The binder covers the N-terminal stretch of a STAS domain-containing protein from Paracoccus, along with neighboring helices and strands, a surface that mixes nonpolar and charged side chains.

Target sequence: MHALPLPETFDRKAVSAFARTLLDHRGADAVLDASGVARMGTLAVELLIAARKQWQADGKTLSIRDASDPFLTTIQAVGASVQLLQTGGPA

Starting antibody Fv: VH: QVQLVQSGAEVKKPGASVKVSCKGSGYSLEFTLVHWVRQAPGQRLEWIGEINSAIIKGKYNQKFKGRVTLTVDISASTAYMELSSLRSEDTAVYYCARPGPPGEKITIIWGQGTLVTVSS VL: DVVMTQSPLSLPVTPGEPASISCRSSQSVVDSYGNNLLNWYLQKPGQSPQLLIYGASNRASGVPDRFSGSGSGTDFTLKISRVEAEDVGVYYCMQDLQKPYTFGQGTKVEIK

Backbone model:
């Protein structure tokens, strides 16, 4: 019951808005709910990669759950995985 | 301070409906999940469902399918749970809950609970 | 639905002594990404529930060091190293892997 939802349409505007949400949550563990993602571009993947690196550097956990099919398709197309977007996964 | 304040206790007859409000303050209901949980007297906590404010879409425990509707009004900072076709078994305290604000560790903000009594 | 089973259901304790609560799920609560989706809540008398532990072992904000969680898969444990009077209440494990999210029966911890 502590997960934060990702945007449905994870476009450039939504990436900017969600980046502010992530900055607000820095310094704490975070759980992202990816079940509502219907559309996602490479800029959103870049944000999530940067977030994972930042959480790792902060010594905090970042995890992703309930990834939608559009989310999975998009991250796989750029050579990423949910494991790569989470802390404690392969670099 | 961050709070969820729920509407007051309700007494209802079987077959009626109830709508419980959950007003947030100090932390926006934008881009969050608001969960609803109930507890009948002497019973365990029971998850009713959640409303995703980022997509304005509810997910429900199938036990309540067709009787519960979850909504959110972001501009009023208020989530709602409506339960219809009430029966005596629906007598419970109803809670709203959401992820808490940013901090050093994760937290959850709970409303104070709303007692709904269903009796003839 | 994932059935959550707690043991014991009643746990009378003397202040200063340790307490241990077991939780078992009817199926694994580990997602395909390796996250343990098992949480512990405390409901103090007359209060709303509060999160104690998330992800099996991580303390929530404001939770004292005397609380610790462990386990993986289907078997989980909450430990209180030294029970204090303020720790009385009902402890629930909860899985958030599969909807509907489900809670255990609760373990009532009380001072004897």
């Amino acid at each position: 019951m502590h997960a934060l939802p990702l945007p449905e349409t994870f476009d450039r505007k939504a990436v900017s808005a969600f980046a502010r949400t992530l900055l607000d949550h820095r310094g704490a563990d975070a759980v992202l709910d990816a079940s509502g993602v219907a559309r996602m571009g490479t800029l959103a993947v870049e944000l999530l990669i940067a977030a994972r690196k930042q959480w790792q550097a902060d010594g905090k956990t970042l995890s992703i759950r309930d990834a939608s099919d559009p989310f999975l398709t998009t991250i796989q197309a750029v050579g990423a995985s949910v494991q790569l977007l989470q802390t404690g996964g392969p670099a | 301070q961050v709070q969820l304040v729920q509407s007051g206790a309700e007494v209802k007859k079987p077959g009626a409906s109830v709508k419980v409000s959950c007003k947030g303050s100090g932390y926006s209901l934008e881009f969050t999940l608001v969960h609803w949980v109930r507890q009948a007297p002497g019973q365990r906590l029971e998850w009713i469902g959640e409303i995703n404010s980022a997509i304005i879409k509810g997910k429900y425990n199938q036990k309540f399918k067709g009787r519960v509707t979850l909504t959110v009004d972001i501009s009023a900072s208020t989530a709602y749970m409506e339960l219809s076709s009430l029966r005596s078994e629906d007598t419970a305290v109803y809670y709203c809950a959401r992820p808490g604000p940013p901090g050093e560790k994760i937290t959850i903000i709970w409303g104070q609970g709303t007692l709904v009594t269903v009796s003839s | 639905d994932v059935v959550m089973t707690q043991s014991p259901l009643s746990l009378p304790v003397t202040p200063g002594e340790p307490a241990s609560i077991s939780c078992r799920s009817s199926q694994s609560v580990v997602d395909s990404y390796g996250n343990n989706l098992l949480n512990w809540y405390l409901q103090k008398p007359g209060q709303s529930p509060q999160l104690l532990i998330y992800g099996a072992s991580n303390r929530a904000s404001g939770v004292p060091d005397r609380f610790s969680g462990s386990g993986s898969g289907t078997d989980f444990t909450l430990k209180i190293s030294r029970v204090e009077a303020e720790d009385v209440g009902v402890y629930y494990c909860m899985q958030d892997l599969q909807k509907p999210y489900t809670f255990g029966q609760g373990t009532k911890v009380e001072i004897k």

Numbering is sequential along each chain. All structures are computed, and each effect reflects a model's assessment of the interface rather than a measurement. Every variant is compared with the parent sequence, the best design so far.

## Variant 1

Problem: What does light-chain N35R, in CDR-L1, do?

Solution: Predicted binding is stronger, and N35R joins the parent sequence. Arginine keeps asparagine's hydrogen bond to target Q86 and, plausibly through its longer reach, also rests against target S63. Elsewhere, heavy-chain F31 gains contact with target F18.

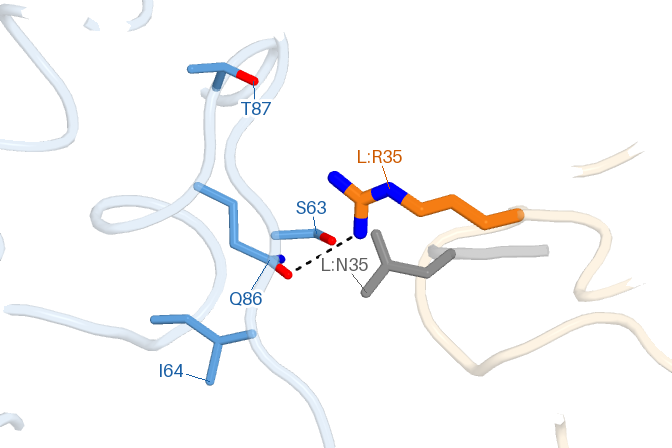
Light-chain N35R, with the old side chain gray, the new one orange, and target residues including S63 and Q86 blue. In every panel, a dashed line is a polar contact in that particular model; the text follows the consensus of the predictions, so the two can differ.

## Variant 2

Problem: How do light-chain R35K and L37A fare together in CDR-L1?

Solution: Predicted affinity decreases sharply. In the parent sequence, R35 meets target S63 and Q86, while L37 lies against target R65. Both replacements shorten a contacting side chain, but the model cannot place this variant reliably, and the pair alone cannot apportion the loss.

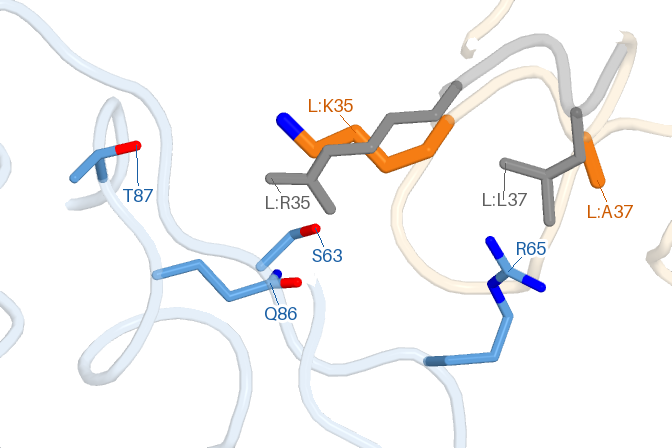
Light-chain R35K and L37A with target S63, R65 and Q86.

## Variant 3

Problem: What follows from heavy-chain A97W, at the base of CDR-H3?

Solution: The calculation strongly disfavors it. Alanine only grazes target M1, and tryptophan yields no dependable binding geometry. The bulky ring may crowd the space around the target's N-terminus.

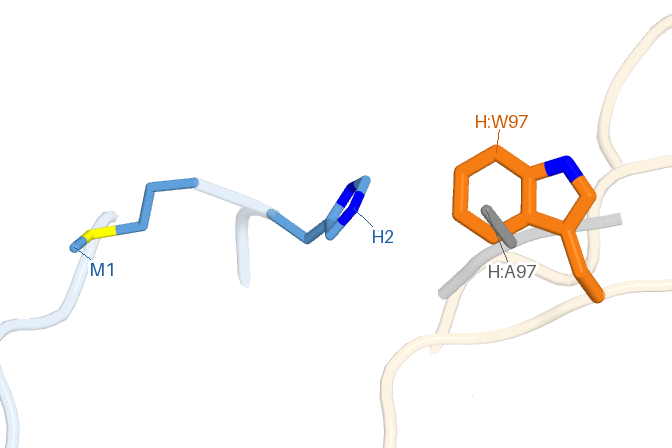
Heavy-chain A97W beside target M1 and H2.

## Variant 4

Problem: How does light-chain D96S, in CDR-L3, compare?

Solution: Predicted binding is much weaker. Aspartate holds target R65 through a salt bridge and a backbone hydrogen bond. Neutral serine cannot supply the charge pairing, which may be why the modelled complex becomes uncertain.

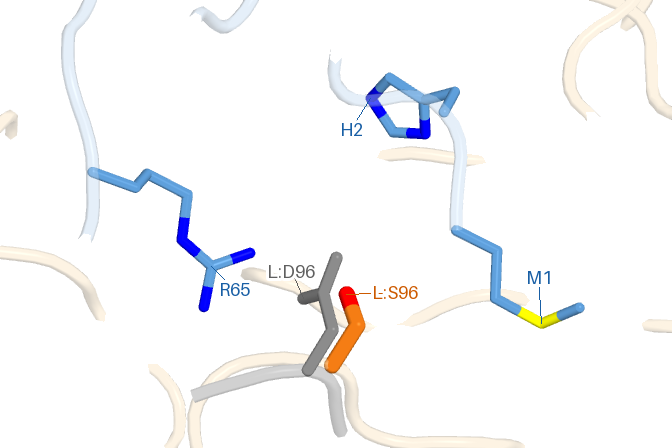
Light-chain D96S with target M1, H2 and R65.

## Variant 5

Problem: What is the effect of the framework replacement light-chain Y54K?

Solution: It underperforms badly in silico. Tyrosine lies against target D29 and hydrogen-bonds to it. Lysine could in principle pair with that acid, yet no reliable arrangement emerges, suggesting that opposite charge cannot substitute for the ring and hydroxyl.

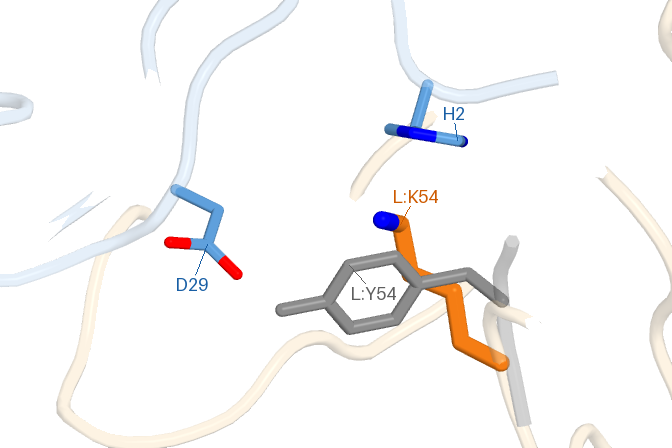
Light-chain Y54K near target H2 and D29.

## Variant 6

Problem: What happens with heavy-chain N52D in CDR-H2?

Solution: There is a large decrease in predicted affinity. Asparagine sits against target P5, whereas the aspartate variant cannot be positioned with confidence. The two are similar in size, so negative charge beside a nonpolar proline is a possible cost.

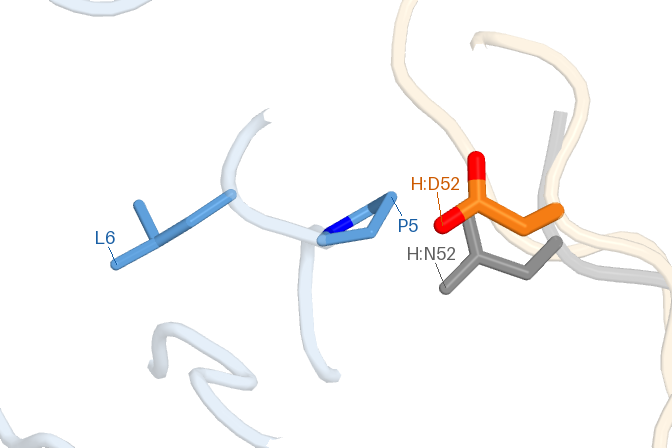
Heavy-chain N52D beside target P5 and L6.

## Variant 7

Problem: How does light-chain R35K fare alone?

Solution: Predicted binding is weaker. Lysine only brushes target S63 and Q86, losing the hydrogen bond, and heavy-chain L33 leaves target A3. Arginine's branched tip seems to offer more than charge. The loss is milder than in variant 2, implying that light-chain L37A adds harm there.

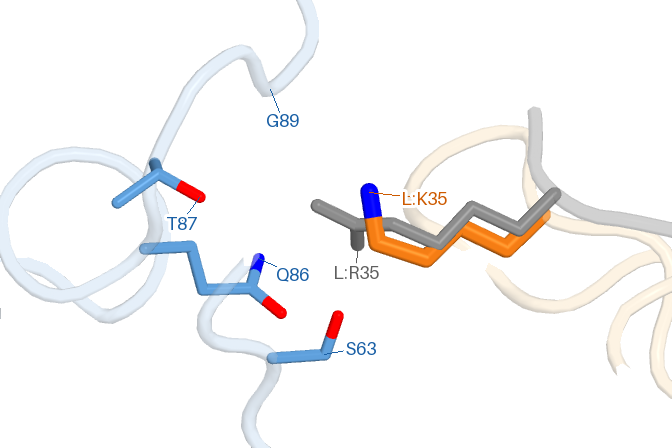
Light-chain R35K with target S63 and Q86.

## Variant 8

Problem: What does light-chain D96H do?

Solution: It is disfavored by the calculation. The salt bridge and hydrogen bond to target R65 disappear, histidine finds no consistent partner, and the binder sits differently. As with serine, the missing negative charge is a likely cause.

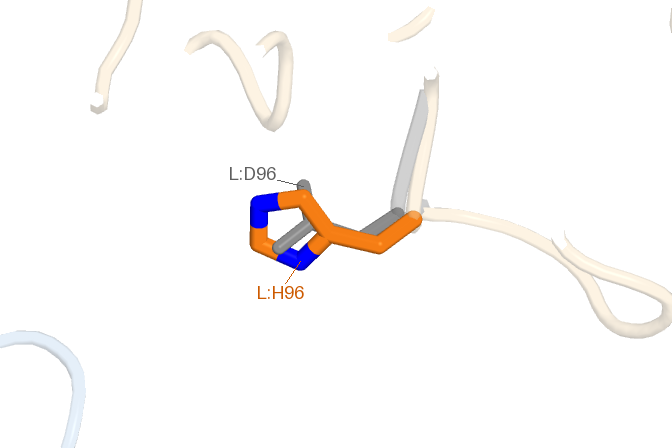
Light-chain D96H, with the old binder overlaid on the new pose and no target residue close enough to draw.

## Variant 9

Problem: What if heavy-chain F31Y, in CDR-H1, accompanies heavy-chain N52D?

Solution: Predicted affinity decreases. Tyrosine retains phenylalanine's contacts with target P7 and A17 but not F18, perhaps because a hydroxyl suits this nonpolar patch poorly. Aspartate still meets target P5, while heavy-chain L33, A54 and I55 lose target A3, P5 and G36, respectively. The contacts do not explain why the pair costs less than N52D alone.

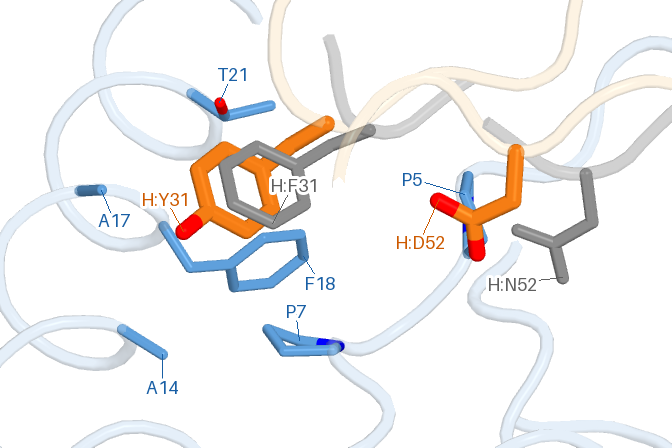
Heavy-chain F31Y and N52D with target P5, P7, A17 and F18.

## Variant 10

Problem: How do heavy-chain F31L in CDR-H1 and P99W in CDR-H3 perform together?

Solution: They underperform by a wide margin in silico, leaving no trustworthy complex. In the parent sequence, F31 covers target P7, A17 and F18, and P99 fits against target H2 and L4. Lost aromatic surface, added bulk or both could be responsible.

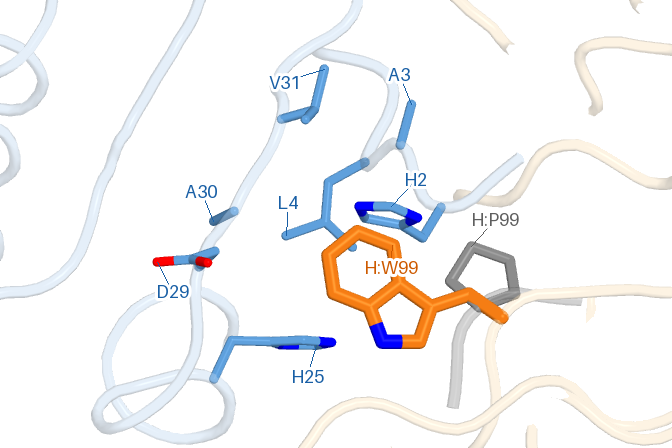
Heavy-chain P99W with target H2, L4 and their neighbors.

## Variant 11

Problem: What comes of light-chain Y54L?

Solution: The result is weaker predicted binding. Leucine contacts target H2 instead of D29, and its side chain cannot hydrogen-bond. Heavy-chain V37 also loses target M1, and heavy-chain K59 its hydrogen bond to target S35. Nonpolar bulk alone appears insufficient here.

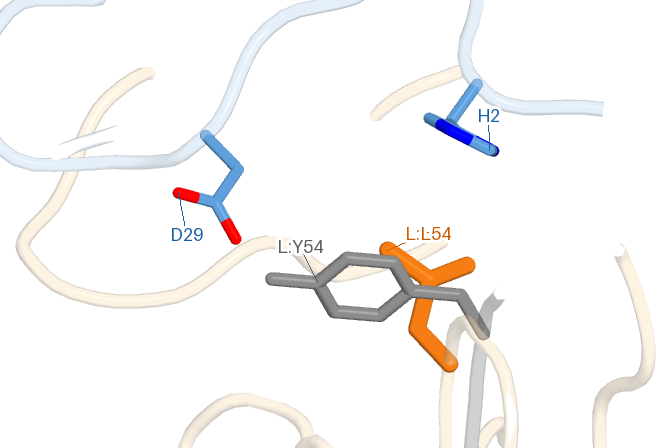
Light-chain Y54L near target H2 and D29.

## Variant 12

Problem: What do heavy-chain A54R in CDR-H2 and R98K in CDR-H3 do together?

Solution: The calculation disfavors the pair. A54 rests on target P5 and R98 skims target M1, but neither new residue keeps a stable contact. Heavy-chain K59 loses its bond to target S35, and light-chain Y54 its packing against target D29. Arginine may be too large beside the proline, though neither replacement is tested alone.

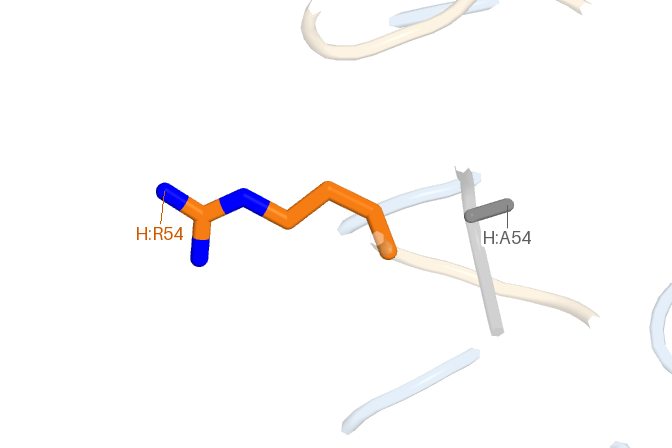
Heavy-chain A54R, with the old binder overlaid on the new pose and no target residue within drawing range.

## Variant 13

Problem: How does heavy-chain P102S, in CDR-H3, compare?

Solution: Predicted affinity increases greatly, and P102S is carried forward. Proline simply lies against target D24 and H25. Serine keeps the H25 contact and forms a backbone-to-backbone hydrogen bond with D24, plausibly because it has the amide hydrogen and flexibility that proline lacks. Heavy-chain Y27 gains packing and a hydrogen bond with target D24, and heavy-chain G100 a backbone hydrogen bond to target H25.

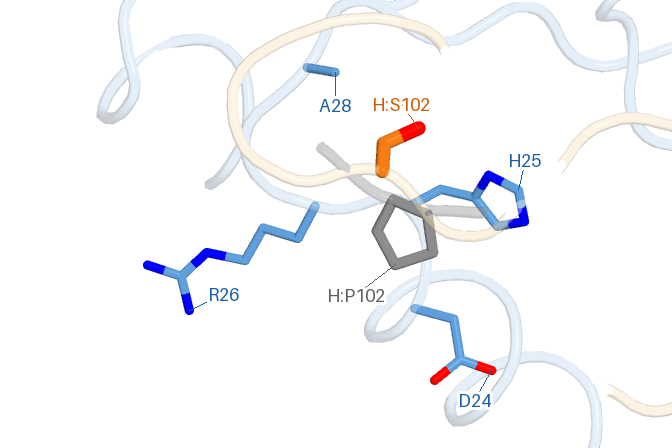
Heavy-chain P102S beside target D24 and H25.

## Variant 14

Problem: What is the effect of light-chain D96L?

Solution: Predicted binding is far weaker. The pairing with target R65 is gone, and the binder shifts so that leucine just grazes target Q76, A77 and G79. Together, the serine, histidine and leucine variants point to a need for aspartate's charge.

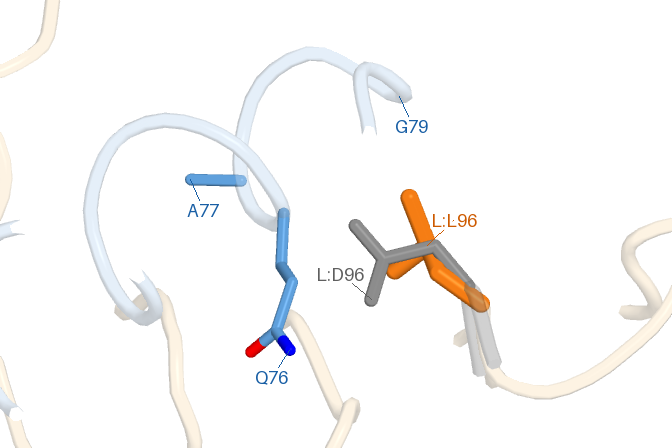
Light-chain D96L near target Q76, A77 and G79, with the old binder overlaid on the new pose.

## Variant 15

Problem: What happens with heavy-chain T32L in CDR-H1?

Solution: It is heavily disfavored by the calculation. Threonine lightly touches target P5, and leucine adds only glancing contacts with target L4 and H25. Heavy-chain Y27 loses its hydrogen bonds to target D24 and H25 and its packing against H25, suggesting that leucine disturbs the loop. New hydrogen bonds from heavy-chain H35 to the target M1 backbone and from light-chain R35 to target S63 do not compensate.

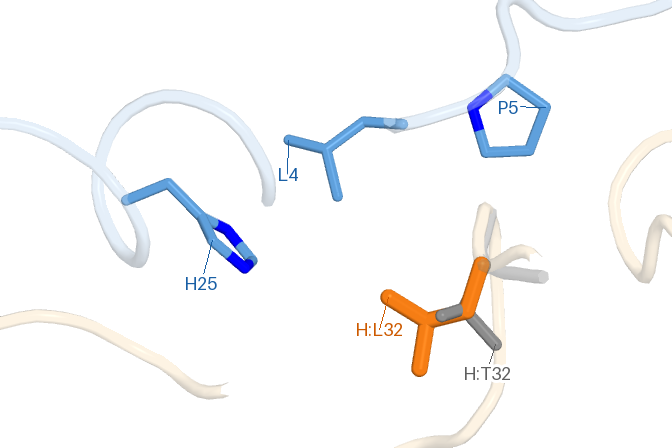
Heavy-chain T32L with target L4, P5 and H25.

## Variant 16

Problem: How do heavy-chain L33F in CDR-H1 and G103K in CDR-H3 fare together?

Solution: The pair outperforms the parent sequence in silico, and both replacements are kept. Phenylalanine preserves leucine's contacts with target A3 and P5 and extends to target D33. Lysine, like glycine, skims target R26, G27 and A28, and now L23 and D24 too.

Heavy-chain E50 no longer sits close to the like-charged target D33, although heavy-chain Y27 loses its packing and G100 its hydrogen bond with target H25. Broader coverage and less repulsion may explain the gain, but neither replacement can be credited alone.

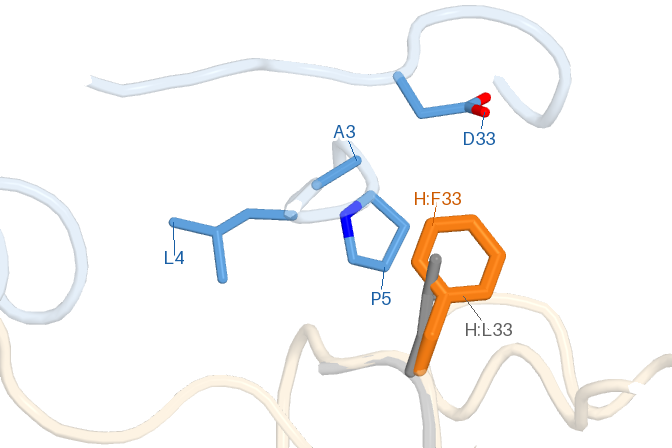
Heavy-chain L33F with target A3, P5 and D33.

## Variant 17

Problem: What follows from heavy-chain I106K in CDR-H3 with light-chain Y33S in CDR-L1?

Solution: Predicted affinity decreases steeply. Lysine keeps isoleucine's contacts with target H2 and D29 and adds a hydrogen bond to the D29 backbone. Serine gives up tyrosine's hold on target V82 and Q83, scarcely reaching target S63 and Q86. Heavy-chain V37 and W110 lose target M1, and light-chain R35 trades packing for a hydrogen bond at target S63. Lost packing probably outweighs the new bonds, with either replacement potentially responsible.

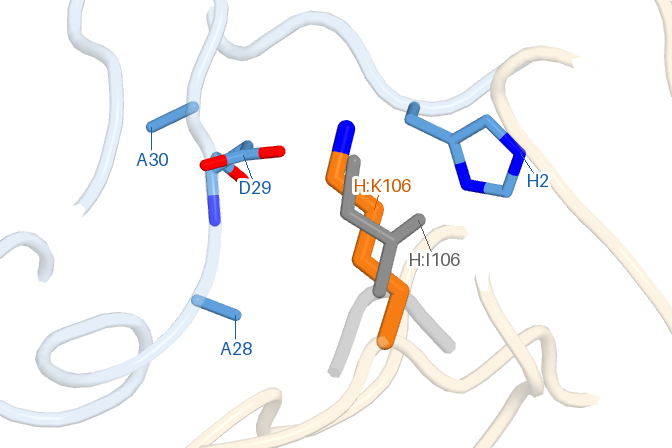
Heavy-chain I106K near target H2 and D29.

## What the target wants

The best design is variant 16, combining light-chain N35R with heavy-chain L33F, P102S and G103K. Its predicted binding is far stronger than the starting design's, and its interface is modelled with confidence.

Final sequence: VH: QVQLVQSGAEVKKPGASVKVSCKGSGYSLEFTFVHWVRQAPGQRLEWIGEINSAIIKGKYNQKFKGRVTLTVDISASTAYMELSSLRSEDTAVYYCARPGPSKEKITIIWGQGTLVTVSS VL: DVVMTQSPLSLPVTPGEPASISCRSSQSVVDSYGRNLLNWYLQKPGQSPQLLIYGASNRASGVPDRFSGSGSGTDFTLKISRVEAEDVGVYYCMQDLQKPYTFGQGTKVEIK

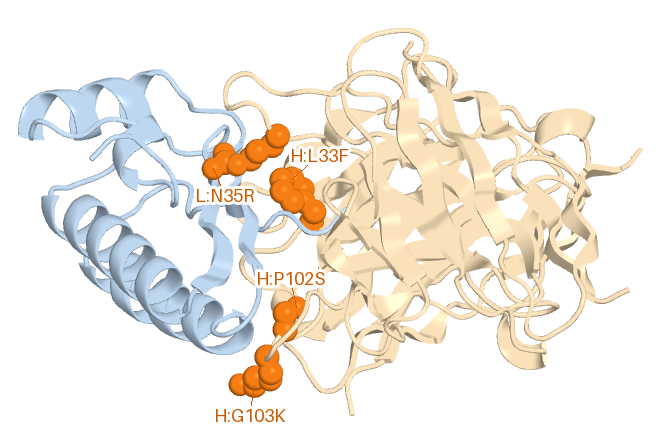
The whole final complex, with the target pale blue, the binder pale orange, and side chains that differ from the start as orange spheres.

The predictions favor a largely nonpolar cradle for the target's N-terminus. Heavy-chain H35, V37, I108 and W110 and light-chain M94 and Y101 surround target M1, while heavy-chain P99 and I106 meet target H2. Farther along, heavy-chain F31 and F33 spread aromatic rings over target A3, P5, P7, A17 and F18, with neutral N52 and small A54 of the heavy chain beside target P5.

Around this core, the calculation favors specific polar partners: light-chain aspartate 96 for target R65, tyrosine 54 for target D29 and arginine 35 for target Q86, plus heavy-chain serine 102 for a backbone bond with target D24. Light-chain L37 appears worth keeping, as does light-chain Y33, though the latter is changed only in a pair.

The predictions disfavor removing those polar partners, swapping light-chain R35 for lysine, placing an acid at heavy-chain position 52, or adding bulk at heavy-chain positions 32 and 97, where light contact need not mean spare room.